A histidine in a loop near the N terminus marks this site on ACP phosphodiesterase from Pseudomonadota. The site also offers acidic side chains, a pair of prolines and a leucine-rich stretch near the C terminus. The binder is an antibody Fv, followed here through a ranked series of variants. All structures, and all verdicts on whether a mutation helps, harms or spares binding, are computed rather than measured.

Target sequence: MNYLAHIYLARHSDDAMVGALLGDFVKVNAQAIYPPEVVQEIQLHRYIDSYTDSHPIVRSAVQLFGEGRRRYAGIVLDVFYDHLLSRRWAQYSSGPKAELIQRFYQAVAQYEPLLPERLRAMLPHMVAQDWLGSYEELASVELAVQRISQRLSRNGHLMREGLLDVRAHYDTLAAGFDQFFPQLIRFAEQKRSSMRLLPLIAEASE

Starting Fv: VH: QVQLVQSGAEVKKPGSSVKVSCKASGGSFGRYDIHWVRQAPGQGLEWIGRILALVGKTNYNQKFKGRATITADKSTSTAYMELSSLRSEDTAVYYCARGGDEPTGLLLYWGQGTLVTVSS VL: QIQLTQSPSSLSASVGDRVTITCSASSSVSYIYWYQQKPGKAPKAWIYYTDNLESGVPSRFSGSGSGTDYTLTISSLQPEDFATYYCQQHYGNQFTFGGGTKVEIK

This is the structural model for those sequences.
């Protein structure tokens, strides 16, 4: 899942939303740095991504991509699912999307001295350009995929061409999301209430 | 072992302020929320607010916004709750409480309580 | 902010009785916590994530519920179970407690 979906799944707590963002940036030593609720959400972020990647609906969605592009389909779908969530916001939340996004930006700002340098460098751009608020437009999905593809050493064009598959199968992918995302919501809630925090310091040495 | 030790009982006049302290030992101060919860005689538990000293973040029950101030001193591992404009209905036992690593939001460790009596 | 309403506010029961305490939230929550408090003492964490017993809590205690409706059940009341029980939620960084249920000996 991409940024907006992870933040949405952690919307119950400002600190949890910080942890949800940090899941893409923090690999080790989180328990030595961050409060327990943030650490819990960093770990849940990984479970959410694993659940998403293994889900039959998501695997079927990958098969709608052209054969040479399927390797990048998961990344493209993660961004596209933020777009679908944005367009269906009232179905999943009683409060305005902009209000949640502002809560999130304020919460991350309180953590600024503790953020990894890569995230600290990125955050002013994310906030100023309102990346999370922009996903309602498919053009913003294309810009996000362009930014991600530029980090690839090769085959970045194959990832960008995955947007052709998204356009060709838009309605099928959207119907899949409508079945998948409620299941992901239940998984995240259930996992959060049942998971154990692992000693990340000990696991980091593996 | 986590231990929370609070300041002693206080008697206050209406309109004055009270500041209760909570000294924590047996763990990393600042990584864990310190919560303040009060209980009026014969009544239930009421959450006042919390501080996360590591980032200086506070959250308050809206009922107490403008009257309650929660602070922390990392050098002494001590949290404080100050309540201003005291009224007779503020007579209560005031607790500090701390969470653990798991589960989040569960108040595992409690101070002994501080009785604050507001009387004319 | 989410309000928690406990019912009943008090009850009298005999040793061996089955006791059920309810906690109703004004809006849906994902889980709730329970605390036990004896007179003159600080509350003790009792049940977390709706149905998980804290260390040292007897197996005669159980929790259940979802959405807005939650329960704490004591299958066979013992003398040491006479106390006040509170539910708690913390959605949105706003902690609230239920009003409490006092369990008294008949």
């Amino acid at each position: 899942m991409n940024y907006l979906a992870h933040i949405y799944l952690a919307r119950h707590s400002d600190d949890a939303m910080v942890g949800a963002l940090l899941g893409d940036f923090v690999k080790v030593n989180a328990q030595a740095i961050y409060p327990p609720e943030v650490v819990q959400e960093i770990q849940l972020h990984r479970y959410i991504d694993s659940y998403t990647d293994s889900h039959p609906i998501v695997r079927s969605a990958v098969q709608l991509f052209g054969e040479g592009r399927r390797r990048y389909a998961g990344i493209v779908l993660d961004v596209f699912y933020d777009h679908l969530l944005s367009r269906r916001w009232a179905q999943y939340s009683s409060g305005p999307k902009a209000e949640l996004i502002q809560r999130f930006y304020q919460a991350v700002a309180q953590y600024e001295p503790l953020l990894p340098e890569r995230l600290r460098a990125m955050l002013p751009h994310m906030v100023a350009q309102d990346w999370l608020g922009s996903y309602e437009e498919l053009a913003s999905v294309e810009l996000a995929v362009q930014r991600i593809s530029q980090r690839l050493s090769r085959n970045g064009h194959l990832m960008r061409e995955g947007l052709l598959d998204v356009r060709a199968h838009y309605d099928t992918l959207a119907a899949g999301f409508d079945q998948f995302f409620p299941q992901l919501i239940r998984f995240a809630e259930q996992k959060r209430s049942s998971m154990r925090l692992l000693p990340l310091i000990a696991e980091a040495s593996e | 072992q986590v231990q929370l030790v609070q300041s002693g009982a206080e008697v206050k006049k209406p309109g004055s302020s009270v500041k209760v302290s909570c000294k924590a030992s047996g763990g990393s101060f600042g990584r864990y929320d310190i919560h303040w919860v009060r209980q009026a005689p014969g009544q239930g538990l009421e959450w006042i607010g919390r501080i996360l000293a590591l980032v200086g973040k506070t959250n308050y029950n809206q009922k107490f916004k403008g009257r309650a101030t929660i602070t922390a001193d990392k050098s002494t591992s001590t949290a404080y709750m100050e309540l201003s404009s005291l009224r007779s209905e503020d007579t209560a036992v005031y607790y500090c409480a701390r969470g653990g690593d798991e589960p989040t939001g569960l108040l595992l460790y409690w101070g002994q309580g501080t009785l604050v009596t507001v009387s004319s | 902010q989410i309000q928690l309403t406990q019912s009943p506010s008090s009850l009298s029961a005999s040793v061996g009785d089955r006791v059920t305490i309810t906690c109703s939230a004004s809006s849906s929550v994902s889980y709730i916590y329970w605390y036990q408090q004896k007179p003159g003492k600080a509350p003790k964490a009792w049940i977390y994530y709706t149905d998980n017993l804290e260390s040292g809590v007897p197996s005669r205690f159980s929790g259940s519920g979802s959405g807005t409706d939650y329960t704490l059940t004591i299958s066979s009341l013992q003398p040491e179970d006479f106390a006040t029980y509170y539910c708690q939620q913390h959605y949105g960084n706003q902690f609230t407690f239920g009003g409490g249920t006092k369990v008294e000996i008949k």

Numbering is sequential along each chain, not by an antibody scheme. At the start, the light chain meets that histidine, target H12, while the heavy chain covers target D14, D15, P35 and P36. Each round mutates the current lead, initially the starting Fv.

## Round 1: Position 31 in both chains

Heavy-chain R31V + light-chain Y31L replaces an arginine that hydrogen-bonds to the backbone of target Q31 and Y34, and a tyrosine that grazes target S193. When the pair is modeled, the complex is greatly destabilized.

No reliable binding geometry emerges. Valine cannot make the arginine's hydrogen bonds, a plausible cause, although the two mutations are not separated.

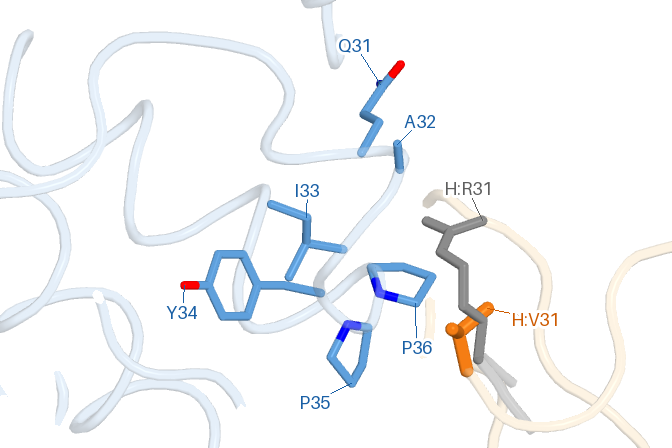
Heavy-chain R31V is overlaid on the current lead's pose near target Q31 through P36, with the old side chain gray, the new one orange and target residues blue. Dashes in these pictures mark polar contacts in a single prediction; some don't hold up in repeat predictions, and the text doesn't count them.

## Round 2: Two tyrosines

Heavy-chain Y32R + light-chain Y49L changes one ring that rests on target P36 and another that lies against target S193 and hydrogen-bonds to Q40. Due to these mutations, the predicted interaction is severely undermined.

The variant cannot be placed with confidence. Losing either ring, or the hydrogen bond to glutamine, could be responsible.

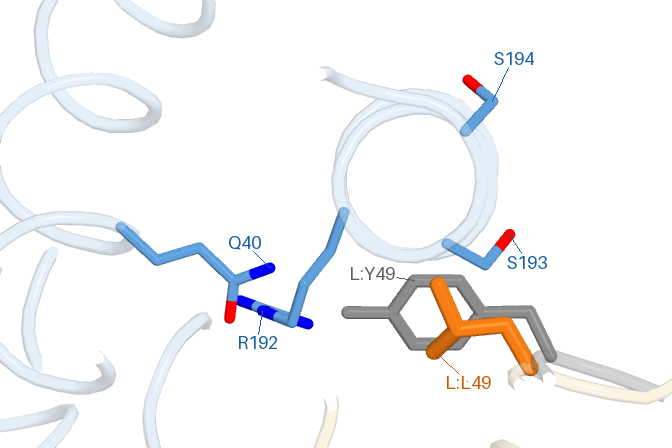
Light-chain Y49L is overlaid on the current lead's pose beside target Q40, R192, S193 and S194.

## Round 3: Larger side chains in CDR-H2 and CDR-L3

In heavy-chain V55Y + light-chain N93R, the outgoing valine touches target Y111 and the asparagine hydrogen-bonds to target S13. For this variant, the predicted affinity declines sharply.

Its contacts are too uncertain to describe. Both replacements are bulkier, so crowding at either position is possible.

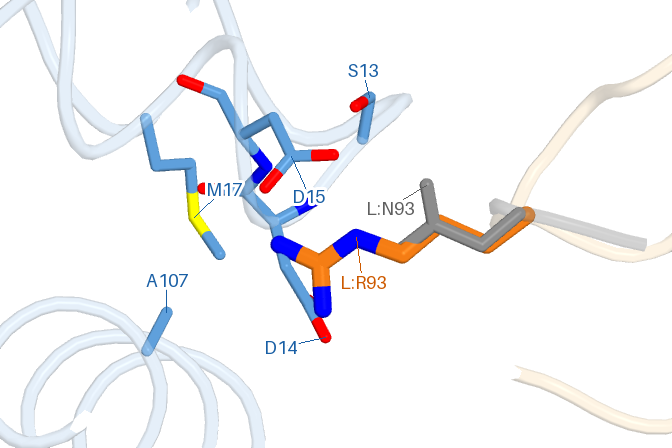
Light-chain N93R is superimposed on the current lead's pose near target S13, D14 and D15.

## Round 4: A hydroxyl in CDR-H1

Heavy-chain Y32F removes only the hydroxyl from the ring that lies on target P36. The prediction is that this renders the binder far less potent than the current lead.

No dependable pose results. Phenylalanine should still stack on proline, so that contact does not explain the loss, but the hydroxyl appears to matter.

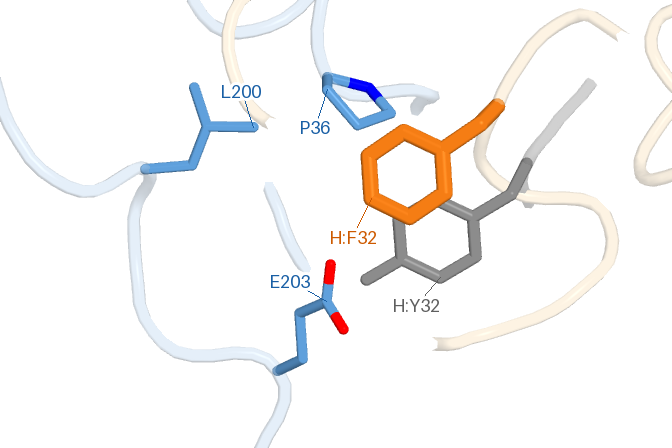
Heavy-chain Y32F is shown with target P36, L200 and E203.

## Round 5: Lysine to arginine

Heavy-chain K57R replaces a lysine that forms a salt bridge with target D14, touches D15 and Q110, and hydrogen-bonds to Q110. When it is modeled, the complex is greatly stabilized, and the variant becomes the current lead.

The arginine pairs with target D15 and stays against Q110. Its broad guanidinium group may suit this carboxylate, perhaps offsetting the like charge of heavy-chain D33, now nearby. Elsewhere, heavy-chain L52 takes over from V55 against target Y111, and light-chain Y31 bonds to the backbone of target E189, so the benefit may be distributed.

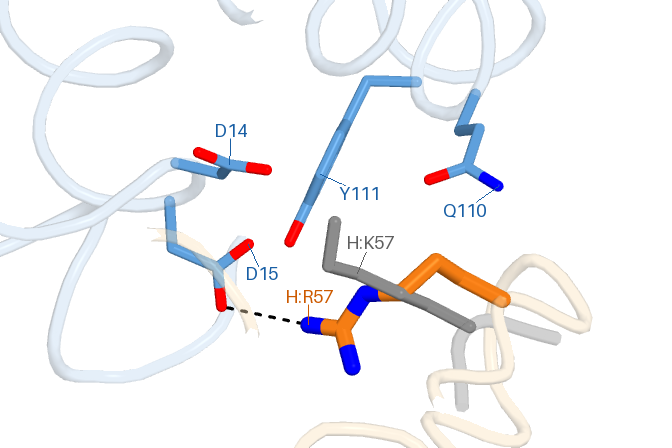
Heavy-chain K57R is shown with target D14, D15, Q110 and Y111.

## Round 6: A charge in CDR-L1

Light-chain S30R replaces a serine in faint contact with target H12 and E189. With this mutation, the predicted interaction is essentially undisturbed, and the current lead stays.

The arginine presses against both residues and forms a salt bridge with E189, but also approaches target R11. Attraction and repulsion may roughly cancel.

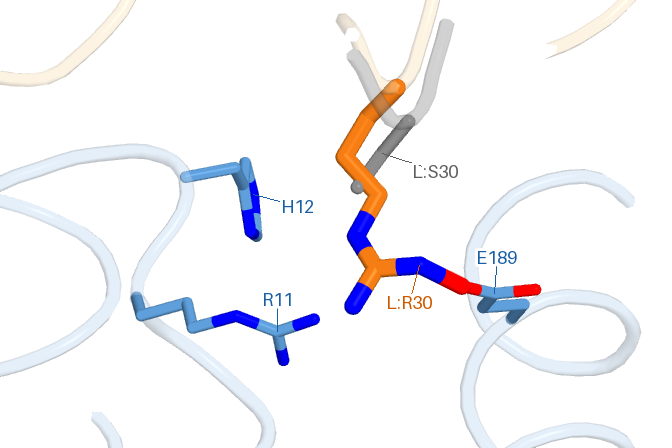
Light-chain S30R appears beside target R11, H12 and E189.

## Round 7: A glycine in CDR-H1

Heavy-chain G26N alters a residue with no persistent target contact. For this variant, the computed affinity declines.

The asparagine finds no steady partner either, but other contacts rearrange: heavy-chain L52 leaves target Y111, and light-chain Y91 loses its hydrogen bond to target R103. Glycine may permit a loop shape that seats the antibody better.

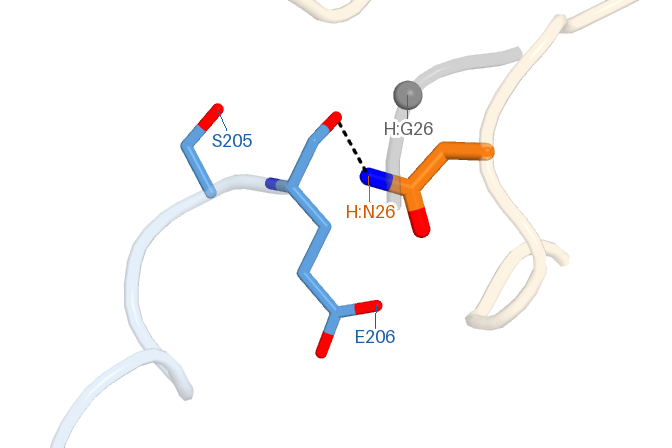
Heavy-chain G26N is shown with target S205 and E206.

## Round 8: A leucine isomer

Heavy-chain L52I moves the branch point of a side chain nestled against target P35 and Y111. The mutation is expected to leave the binder much less potent than the current lead.

The model settles on no trustworthy pose. Since size and hydrophobicity hardly change, shape is the likely issue: branching next to the backbone may fit poorly here.

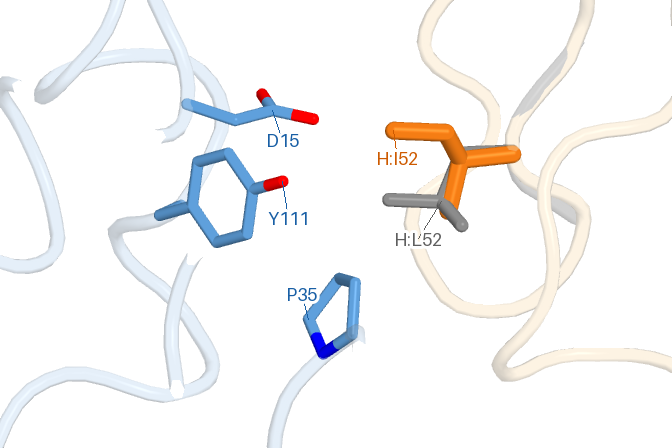
Heavy-chain L52I is overlaid on the current lead's pose near target D15, P35 and Y111.

## Round 9: Arginine to threonine

Heavy-chain R31T replaces the arginine that, in the current lead, hydrogen-bonds to the backbone of target Y34. When it is modeled, the complex is strongly destabilized.

No new contacts can be assigned reliably. Threonine is polar but, like valine in round 1, short and branched, which suggests that this position needs arginine's reach.

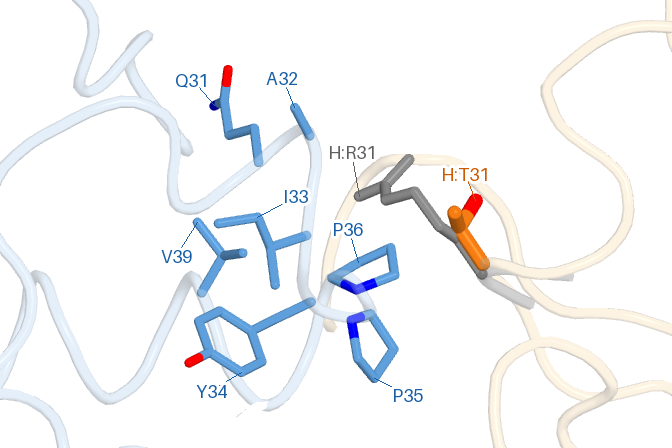
Heavy-chain R31T appears with target Q31 through P36 and V39.

## Round 10: Two positions in CDR-H3

Heavy-chain E102N + G105Y changes a glutamate lying against target R196 and a glycine without a steady partner. Due to the pair, the predicted interaction is undermined.

The asparagine hydrogen-bonds to target Q40 and the M195 backbone, and the tyrosine to target H12, S13 and E37. However, heavy-chain R31 loses its backbone bond and heavy-chain L52 leaves target Y111. The new contacts may come at the expense of more valuable ones.

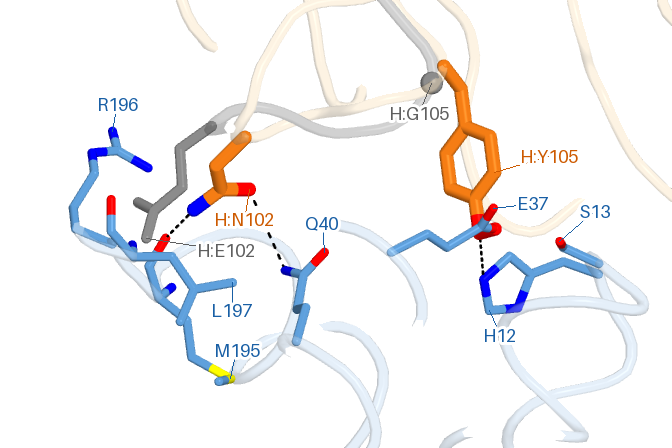
Heavy-chain E102N + G105Y is shown with target H12, S13, E37, Q40, M195 and R196.

## Round 11: CDR-H1 and CDR-H3 together

Heavy-chain G30S + D101H + G105Y replaces two glycines that lack lasting contacts and an aspartate that brushes target P36. For this variant, the predicted affinity improves, and all three mutations enter the current lead.

The pose shifts. The histidine lies against target P36, L197, P199 and L200 and hydrogen-bonds to the L198 backbone. The tyrosine again engages target H12, S13 and E37, while the serine only skims target E206. A largely neutral ring plausibly suits the leucines and prolines better than a carboxylate, although no variant isolates its contribution.

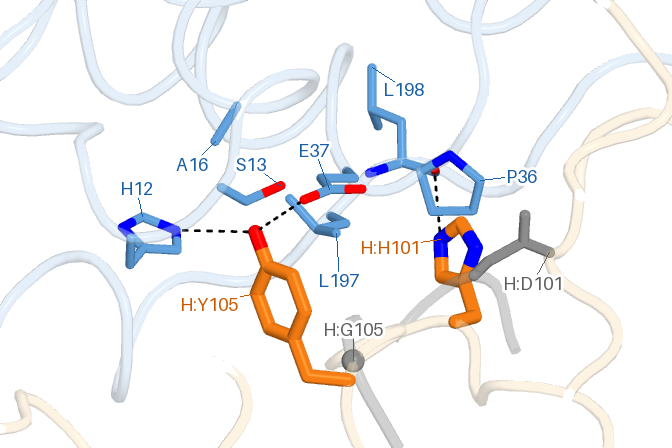
Heavy-chain D101H + G105Y is shown with target H12, S13, P36, E37, L197 and L198.

## Round 12: Shorter side chains in CDR-H3

In heavy-chain E102N + T104G, the outgoing glutamate touches target R196 and L197 and bonds to the L197 backbone, while the threonine rests on target E37. The pair is predicted to render the binder more potent, and the variant becomes the current lead.

The asparagine keeps contact with target R196, and the glycine scarcely reaches target P36 and E37. Heavy-chain R50 regains a salt bridge with target D15, and heavy-chain R31 moves onto target A32. A trimmer loop may let its neighbors settle. E102N also appears in round 10, so either its value depends on context or T104G supplies the gain.

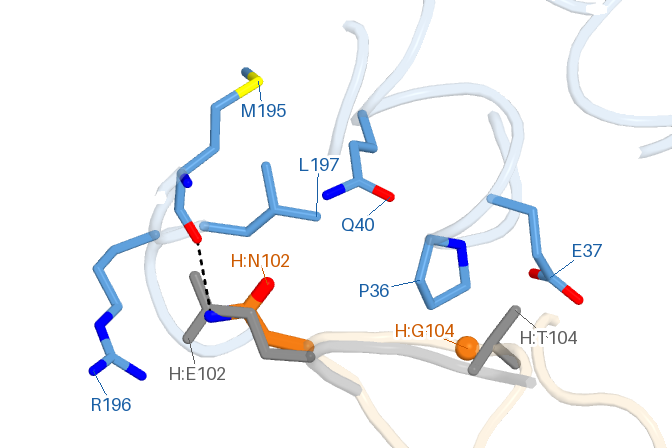
Heavy-chain E102N + T104G appears with target P36, E37, Q40, R196 and L197.

## Round 13: Serine to asparagine

Heavy-chain S30N changes a serine that now has no sustained target contact. When it is modeled, the complex is practically unaffected, and the current lead keeps serine.

The asparagine is likewise unengaged, consistent with a peripheral position that accepts either small polar residue.

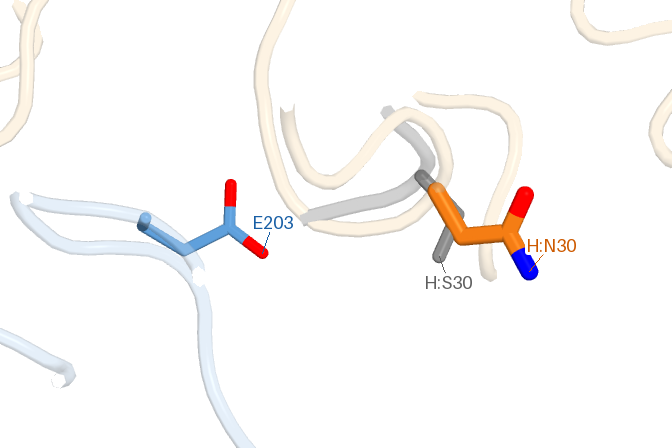
Heavy-chain S30N is shown with target E203.

## Round 14: Two threonines and a lysine

Heavy-chain S28T + G104T + Y105K replaces a serine against target E203, the glycine near target P36 and E37, and a tyrosine that covers target S13 and E37 and hydrogen-bonds to S13. Due to these mutations, the computed interaction is weakened.

The lysine forms salt bridges with target D15 and E37, heavy-chain T104 hydrogen-bonds to target E37, and heavy-chain T28 reaches target E203 and E206. Yet heavy-chain R31 and L52 lose their packing against target A32 and Y111, respectively. The added ion pairs may not repay these losses and the missing ring, though no single mutation can be blamed.

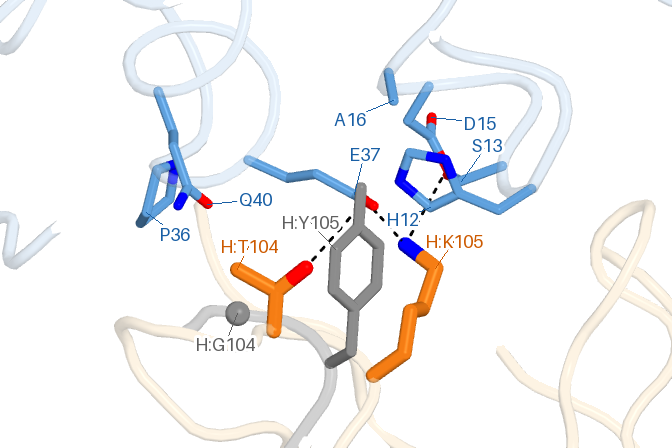
Heavy-chain G104T + Y105K is shown with target H12, S13, D15, P36 and E37.

## What the site favors

The best design overall comes from round 12 and is predicted to bind far better than the start. It carries heavy-chain G30S + K57R + D101H + E102N + T104G + G105Y, with the light chain unchanged.

Final Fv: VH: QVQLVQSGAEVKKPGSSVKVSCKASGGSFSRYDIHWVRQAPGQGLEWIGRILALVGRTNYNQKFKGRATITADKSTSTAYMELSSLRSEDTAVYYCARGGHNPGYLLLYWGQGTLVTVSS VL: QIQLTQSPSSLSASVGDRVTITCSASSSVSYIYWYQQKPGKAPKAWIYYTDNLESGVPSRFSGSGSGTDYTLTISSLQPEDFATYYCQQHYGNQFTFGGGTKVEIK

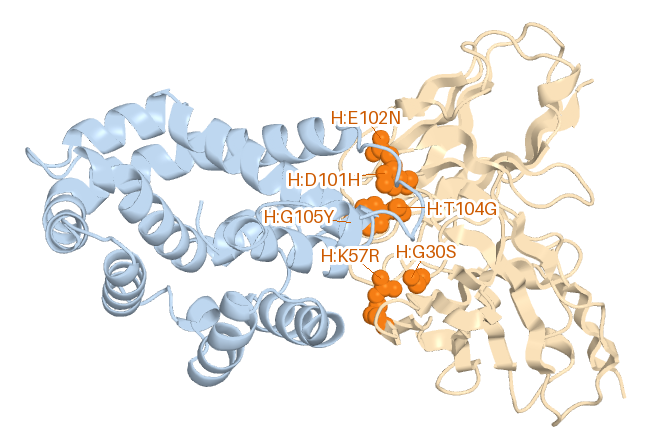
The whole final complex is shown with the target pale blue, the binder pale orange and side chains that differ from the start as orange spheres.

On the heavy chain, the predictions favor arginine at 57, the one gain traced to a single mutation, joining R50 at target D15. They also favor a long hydrogen-bond donor, R31, for the target backbone, Y32 with its hydroxyl at target P36, and L52 against target P35 and Y111. In CDR-H3 they favor a combination: H101 on the target's leucine-rich stretch, N102 beside target R196, glycine at 104, and Y105 across target S13 and E37.

On the light chain, the modeled interface uses H90 through N93 to hold target H12 and D14, and Y31 and Y49 to engage target E189, R192 and Q40, although none of these positions is tested alone.

The predictions disfavor shortening heavy-chain R31, replacing heavy-chain G26 with asparagine, and even conservative swaps at heavy-chain Y32 and L52. Extra salt bridges and hydrogen bonds bring no dependable predicted gain when they sit beside a like charge or accompany the loss of established contacts.